# Nanobody substitutions against a LuxR family regulator

Target, a LuxR family transcriptional regulator from Bacillota (possibly a single domain): MNDRQKQLKEEYKQTKLPMGIVMIKNINENKCSLVATGNVKGTINKIGFELELGGHKNKELQKAYNDNGKDSFVIEVLDILEYEENKDDYKDELLLLKEIWAEKLRTEQGAEFY

Starting nanobody: QVQLVESGGGLVQAGGSLRLSCTASGRTSGIFYMAWFRQAPGKEREFLATVNVGNGNTYYMDSVKGRFTISRDKGKNTVYLQMDSLKPEDTAVYYCTAVVRGRSLKIYWGQGTQVTVSS

Computed backbone of the complex, before any changes:
Amino acid sequence: MNDRQKQLKEEYKQTKLPMGIVMIKNINENKCSLVATGNVKGTINKIGFELELGGHKNKELQKAYNDNGKDSFVIEVLDILEYEENKDDYKDELLLLKEIWAEKLRTEQGAEFY
Amino acid sequence: QVQLVESGGGLVQAGGSLRLSCTASGRTSGIFYMAWFRQAPGKEREFLATVNVGNGNTYYMDSVKGRFTISRDKGKNTVYLQMDSLKPEDTAVYYCTAVVRGRSLKIYWGQGTQVTVSS
Repeated sequence: MNDRQKQLKEEYKQTKLPMGIVMIKNINENKCSLVATGNVKGTINKIGFELELGGHKNKELQKAYNDNGKDSFVIEVLDILEYEENKDDYKDELLLLKEIWAEKLRTEQGAEFY
Repeated sequence: QVQLVESGGGLVQAGGSLRLSCTASGRTSGIFYMAWFRQAPGKEREFLATVNVGNGNTYYMDSVKGRFTISRDKGKNTVYLQMDSLKPEDTAVYYCTAVVRGRSLKIYWGQGTQVTVSS
């Protein structure tokens, strides 16, 4: 590994993963589930695999996925929370953002939640 | 950047009332929600309530619904937390937050104000 390859690898390790809110939506029923996460891309992939394999923790969502099939659902990023200098715990901020999105979806779109 | 200053904390007897204020300054044009959290001694910080500063819509956690009221002063970048029927369990440091929309969201925190409810 040459010096440039080492430099690029170190810069990548210092890159913070996008964090925020992921939505799993049943496109036929205006019903969704929200997940606050430190890694939106990893979480989308994880949820997708869990639902396909039947192992997702939200049993109501898992049943709906099994009954309606993959094509009835969209898993997408709703929002991204910005990192701050000298801070590495965002539990409260992610909770606030999740509650804000839940309220917006409920009041503005009439959404229900799994 | 956004700076938040809380005020109105203090000592109050159980059953009493207290009104907290939080004023935002700096680059405030991007603020679209403001919220209150609290942290009691030895406990994790707890989300309480939030308000959309544009349209005034509010949301409350069950723990404070009916006793606490969040509101905003449109045009002054100030939010309030009216706390009624206070209990010793409400003793905590109360924190204001502001949620700012940019390319991504950023959340700013105040320094906190102490509320002590004596029995």

The site combines a target helix, where nonpolar Leu96, Leu97 and Ile100 lie among charged residues, with a strand and loop around Asp79 to Glu82. The nanobody covers the helix with all three CDRs and its framework, while CDR3 also runs along the strand. Residues are numbered sequentially along each chain, not by an antibody scheme.

All structures and changes in binding are computed, and none has been checked by measurement. Each mutant carries nanobody substitutions made in the best design so far and is compared with it.

## 1. Y33R and I107P

This mutant is expected to be a much weaker binder. Originally, CDR1's Tyr33 lies against target Ile100 and Lys104, and CDR3's Ile107 against target Leu81 and Glu93. The mutant has no reliable modelled placement, though arginine could repel the lysine and proline could distort CDR3.

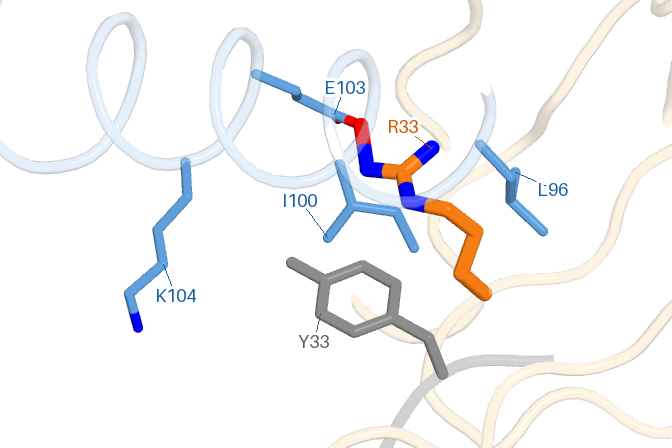
Y33R beside target Leu96, Ile100, Glu103 and Lys104, with the old side chain gray, the new one orange and target residues blue. In every panel, a dashed line is a polar contact in that particular model; a bond that most other predictions lack is treated as absent in the text.

## 2. Y59P, R101H and I107D

The combination comes out far behind in the prediction. It removes the hydrogen bond from CDR2's Tyr59 to target Glu99 and the salt bridge from CDR3's Arg101 to target Asp79. Aspartate also brings negative charge to a position facing target Glu93. Any of these could matter, but the mutant's pose is too uncertain to interpret.

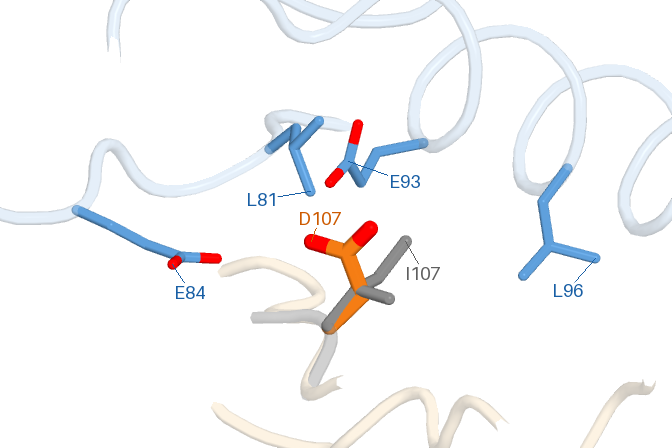
I107D, laid onto the earlier design's pose, near target Leu81, Glu84, Glu93 and Leu96.

## 3. R101N and K106F

Much weaker binding is predicted for this CDR3 pair. Arg101 pairs with target Asp79 and Lys106 rests on target Glu84, whereas neither replacement holds a lasting contact. The loop also loses packing and a backbone hydrogen bond at target Ile80. Removing two positive charges plausibly loosens CDR3 from this acidic edge.

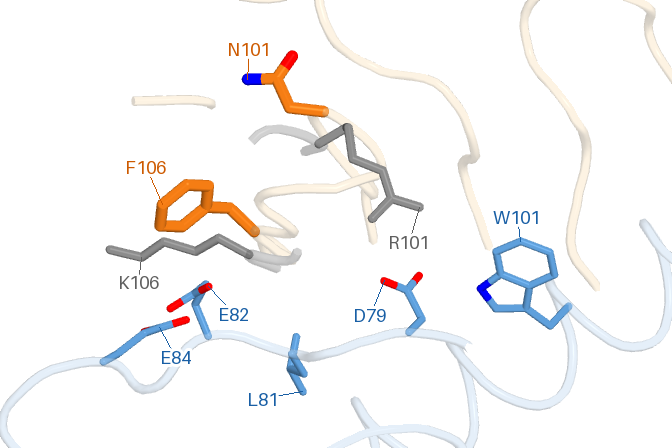
R101N and K106F with target Asp79, Glu82 and Glu84.

## 4. T50R and S104T

These substitutions put the mutant far behind in the prediction. In CDR2, Thr50 only grazes target Leu96 and Ile100, while Arg50 forms a salt bridge with target Glu103. However, nanobody Phe47 and Tyr59 lose contacts with target Glu99, suggesting that the long arginine disturbs its neighbours. In CDR3, Thr104 keeps serine's hydrogen bond to target Glu82 but not its packing.

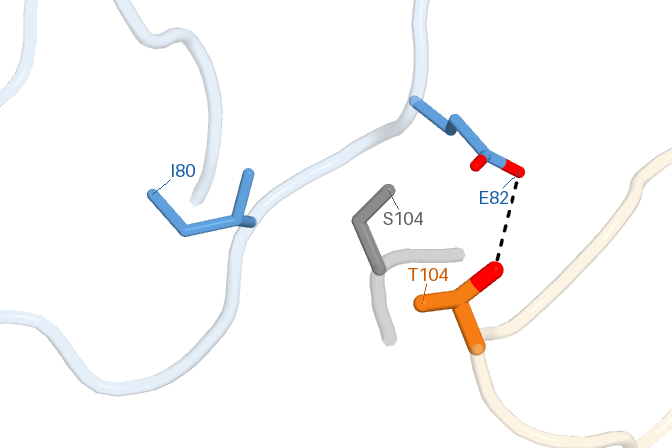
S104T next to target Ile80 and Glu82.

## 5. T58N, L105I and I107R

The result is expected to be a far weaker binder. CDR2's Thr58 hardly reaches target Glu103, but CDR3's Leu105 contacts target Asp79 and Leu97 and forms backbone hydrogen bonds with target Ile80 and Glu82. Arginine at 107 may suit the nonpolar target Leu81 poorly. No dependable pose emerges, so the cause stays open.

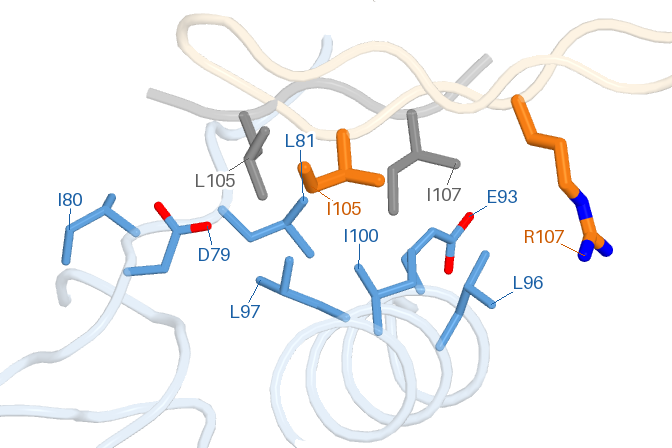
L105I and I107R among target Asp79, Leu81, Glu93 and Leu97.

## 6. T50V, T97I and R101I

Predicted binding drops sharply with this set. Val50 makes no persistent contact, and CDR3's Ile97, like the threonine before it, only brushes target Leu96. Ile101 cannot replace the salt bridge to target Asp79, and nanobody Ala35 loses target Leu96. Despite a new contact between framework Phe47 and target Leu95, the added nonpolar groups seem to offer little in return.

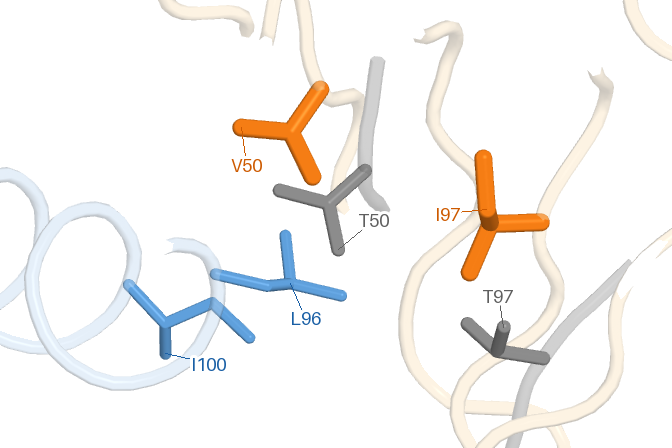
T50V and T97I near target Leu96 and Ile100.

## 7. Y59D, S104L and L105W

In the prediction, this mutant trails by a wide margin. Asp59 gains a salt bridge to target Arg106 but gives up tyrosine's contacts with target Glu99 and Glu103. Leu104 cannot supply serine's hydrogen bond to target Glu82. Trp105 reaches target Asp79, Leu97 and Ile100, yet both backbone bonds to the strand edge disappear, perhaps because the large ring displaces the loop.

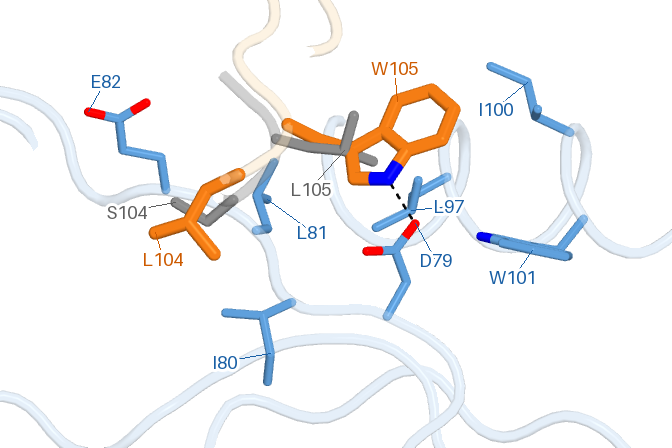
S104L and L105W with target Asp79, Ile80, Glu82, Leu97 and Ile100.

## 8. R101A and K106N

A much weaker binder is expected from this pair. As in mutant 3, CDR3 loses the positive side chains that meet target Asp79 and Glu84. The new pose is unreliable, but the similar outcome with different replacements suggests that at least one original residue matters.

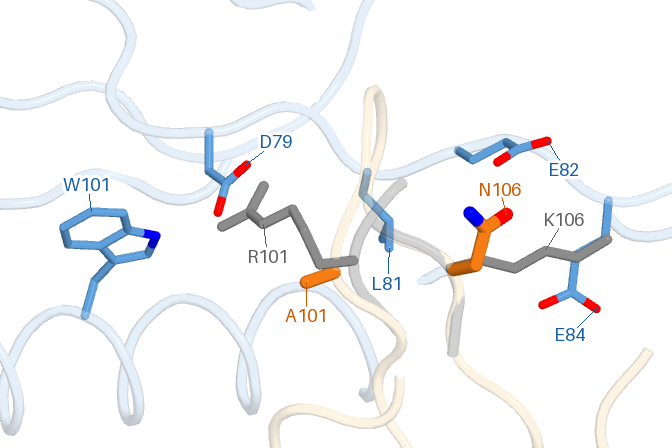
R101A and K106N, laid onto the earlier design's pose, near target Asp79, Glu82 and Glu84.

## 9. Y33W, T97I and I107Y

This mutant falls well behind in the prediction, by a large margin. Trp33 keeps target Ile100 and trades target Lys104 for Glu103, while Ile97 remains marginal. Tyr107 adds target Leu96 to isoleucine's contacts, but nanobody Ser104 and Leu105 lose contacts with target Asp79 and Ile80. The extra bulk may shift CDR3 along the strand.

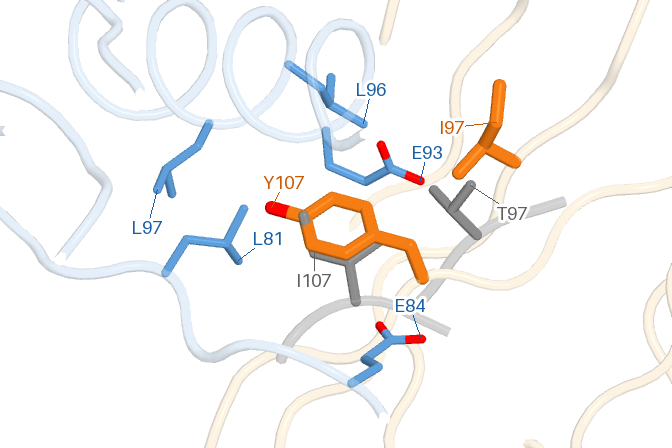
T97I and I107Y beside target Leu81, Glu93 and Leu96.

## 10. T58S and Y59F

This CDR2 mutant is expected to be a stronger binder and becomes the best design so far. Ser58, like threonine, scarcely meets target Glu103. Phe59 loses the hydrogen bond to target Glu99 but still lies against that residue and target Glu103, suggesting that the ring matters more than its hydroxyl. The contacts do not explain the gain.

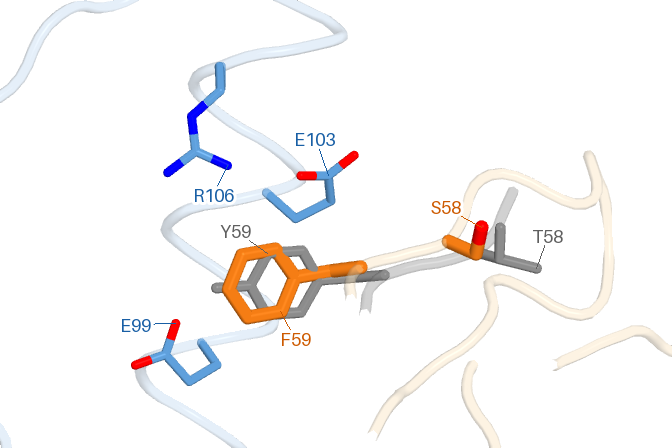
T58S and Y59F with target Glu99, Glu103 and Arg106.

## 11. I31L, F32W and F59Y

The mutant comes out ahead in the prediction, and its substitutions are carried forward along with Ser58. In CDR1, neither residue at 31 engages the target. Phe32 has no stable contact either, but Trp32 spreads across target Ile100, Trp101 and Lys104, as nanobody Tyr33 releases that lysine. Tyr59 restores the hydrogen bond to target Glu99, and nanobody Lys106 gains target Glu82. The broad tryptophan surface is a plausible contributor, though its effect is not isolated.

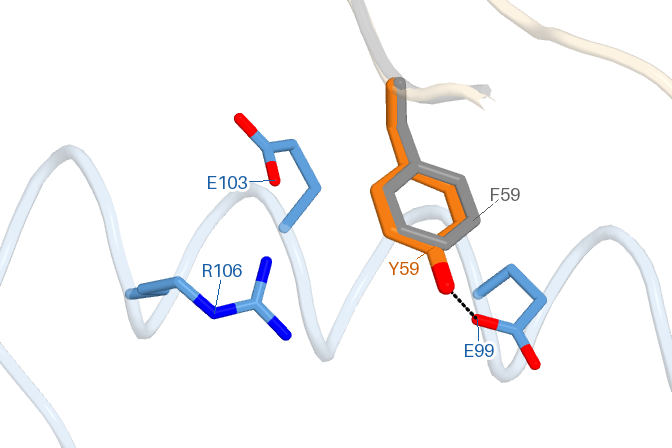
F59Y facing target Glu99, Glu103 and Arg106.

## 12. A35L, Y59T and S104N

Binding is predicted to be far weaker here. CDR1's Leu35 adds target Ile100 to alanine's contact with target Leu96, but framework Phe37 and Phe47 lose packing on the helix, possibly through crowding. Thr59 hydrogen-bonds to target Glu103 and no longer reaches Glu99. Asn104 touches target Glu82 without serine's hydrogen bond.

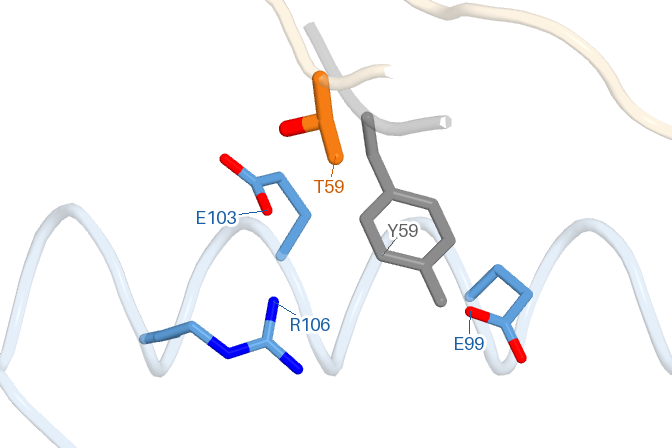
Y59T near target Glu99, Glu103 and Arg106.

## 13. N57R, S104T and L105V

These changes come out ahead in the prediction and form the new best design so far. CDR2's Arg57 rests on target Thr107, which asparagine only skims. Thr104 keeps the hydrogen bond to target Glu82 and adds packing on target Ile80.

In the preceding best design, Leu105 contacts just target Leu97 and the Glu82 backbone. Val105 keeps both, adds target Asp79 and Leu81, and regains the backbone bond to target Ile80. Compact, beta-branched residues favor extended backbones, which may help this pairing. S104T also appears in mutant 4, so its accompanying substitutions evidently matter.

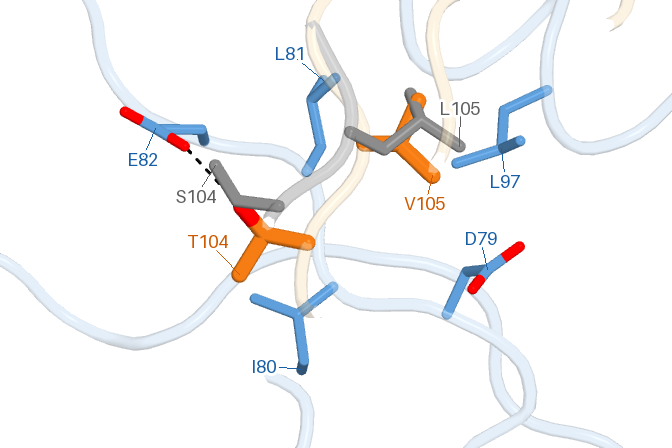
S104T and L105V along target Asp79 to Glu82, with Leu97.

## 14. W32Y, V105N and K106H

This mutant is expected to be a weaker binder. Tyr32 replaces tryptophan's broad packing with a hydrogen bond to target Lys104. Asn105 keeps the backbone pairing and hydrogen-bonds to target Asp79, but leaves target Leu81 and Leu97. His106 lacks the salt bridge that Lys106 now makes with target Glu82. The new polar bonds apparently do not repay the lost packing and charge.

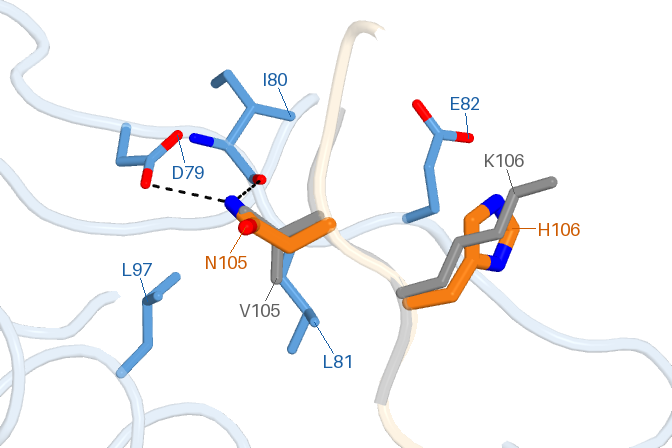
V105N and K106H with target Asp79, Leu81, Glu82 and Leu97.

## 15. Y33F and A35V

The prediction places this CDR1 pair behind the best design so far. Phe33 still contacts target Ile100, and Val35 still contacts target Leu96. Elsewhere, nanobody Phe37 loses target Asp92 and nanobody Val99 loses target Leu96. As in mutant 12, a larger residue at 35 may hold the helix away, although the missing hydroxyl at 33 could also contribute.

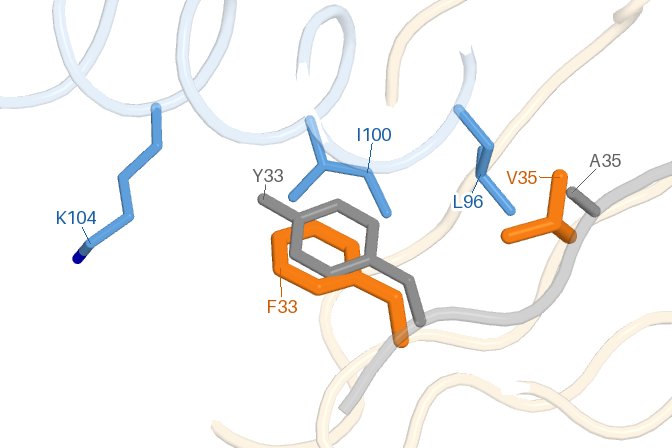
Y33F and A35V beside target Leu96, Ile100 and Lys104.

## 16. Y33W, V105Q and K106E

A weaker binder is expected from this combination. Trp33 adds target Glu103, while Gln105 retains the backbone pairing and hydrogen-bonds to target Asp79 but loses target Leu81. Glu106 puts a negative charge beside target Glu82, ending that salt bridge, and nanobody Arg101 also loses its bridge to target Asp79. Poorer charge matching is a likely factor.

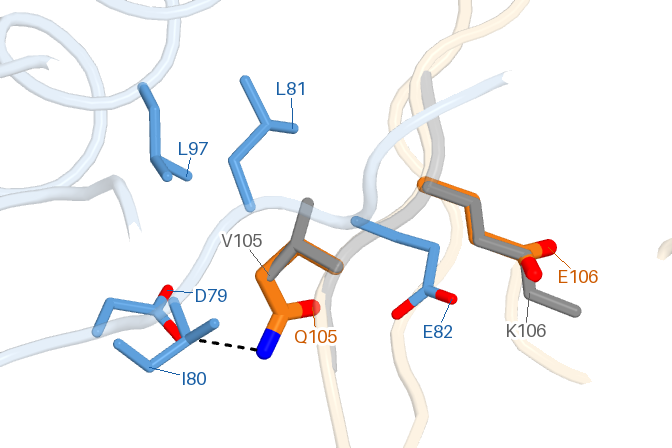
V105Q and K106E near target Asp79, Leu81, Glu82 and Leu97.

## 17. Y33G, R57S and V99L

This mutant comes out behind in the prediction. Without a ring, Gly33 hardly meets target Ile100, and nanobody Trp32 loses it too. CDR3's Leu99 shifts from target Leu96 to Leu97, and framework Phe47 also leaves target Leu96. Ser57 keeps target Thr107 and adds a hydrogen bond to target Glu103, which seems insufficient to offset the thinner nonpolar packing.

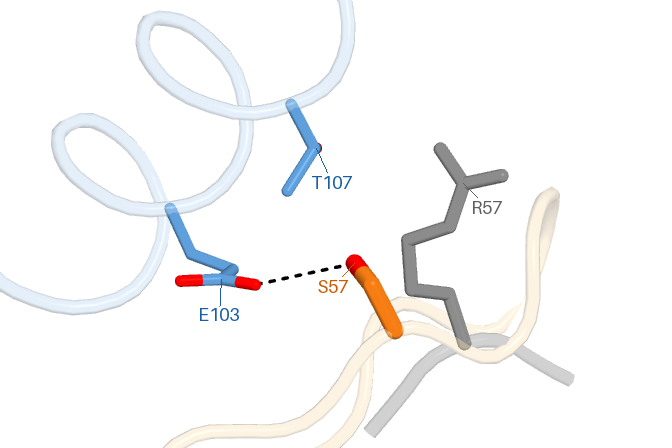
R57S next to target Glu103 and Thr107.

## 18. Y33K, Y59R and R101G

Much weaker binding is expected for this mutant. Lys33 maintains contact with target Ile100. Arg59 replaces the aromatic ring with salt bridges to target Glu99 and Glu103, but approaches the like-charged target Arg106. Gly101 gives up the bridge to target Asp79, and nanobody Val105 loses target Asp79 and Leu81, suggesting a looser CDR3.

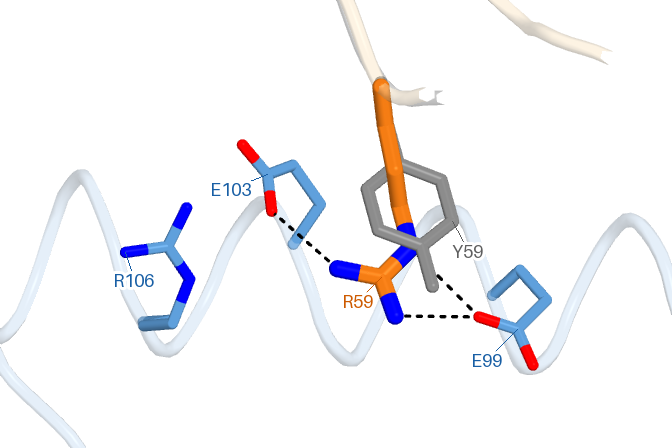
Y59R among target Glu99, Glu103 and Arg106.

## Final design and predicted preferences

Mutant 13 is the best overall, carrying I31L, F32W, N57R, T58S, S104T and L105V. Its interface is confidently modelled, and it is expected to be a much stronger binder than the starting nanobody.

Final sequence: QVQLVESGGGLVQAGGSLRLSCTASGRTSGLWYMAWFRQAPGKEREFLATVNVGNGRSYYMDSVKGRFTISRDKGKNTVYLQMDSLKPEDTAVYYCTAVVRGRTVKIYWGQGTQVTVSS

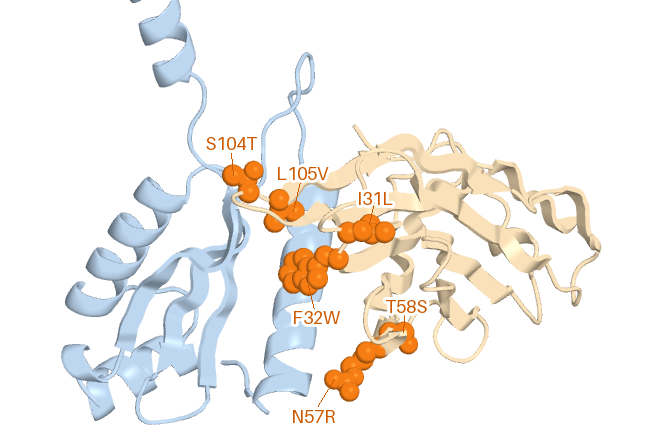
The final complex, with the target pale blue, the nanobody pale orange and side chains that differ from the start as orange spheres.

Because every mutant combines substitutions, individual preferences are inferred. Over the target helix at Leu96 and Ile100, the predictions favor nanobody Trp32 and Tyr33, a small Ala35, and Val99. Position 59 favors phenylalanine or tyrosine against target Glu99 and Glu103. The unvaried framework residues Phe37, Phe47 and Trp109 add packing, while Glu44 and Arg45 pair with target Lys91 and Asp92.

Along the target strand, the predictions favor positive Arg101 and Lys106 opposite target Asp79 and Glu82. They also favor a small hydroxyl residue at nanobody position 104, compact nonpolar Val105 with its backbone paired to target Ile80 and Glu82, and Ile107 against target Leu81. They argue against removing the CDR3 positive charges, enlarging position 35, replacing Ile107 with proline or a charged residue, and trading established packing for new polar contacts.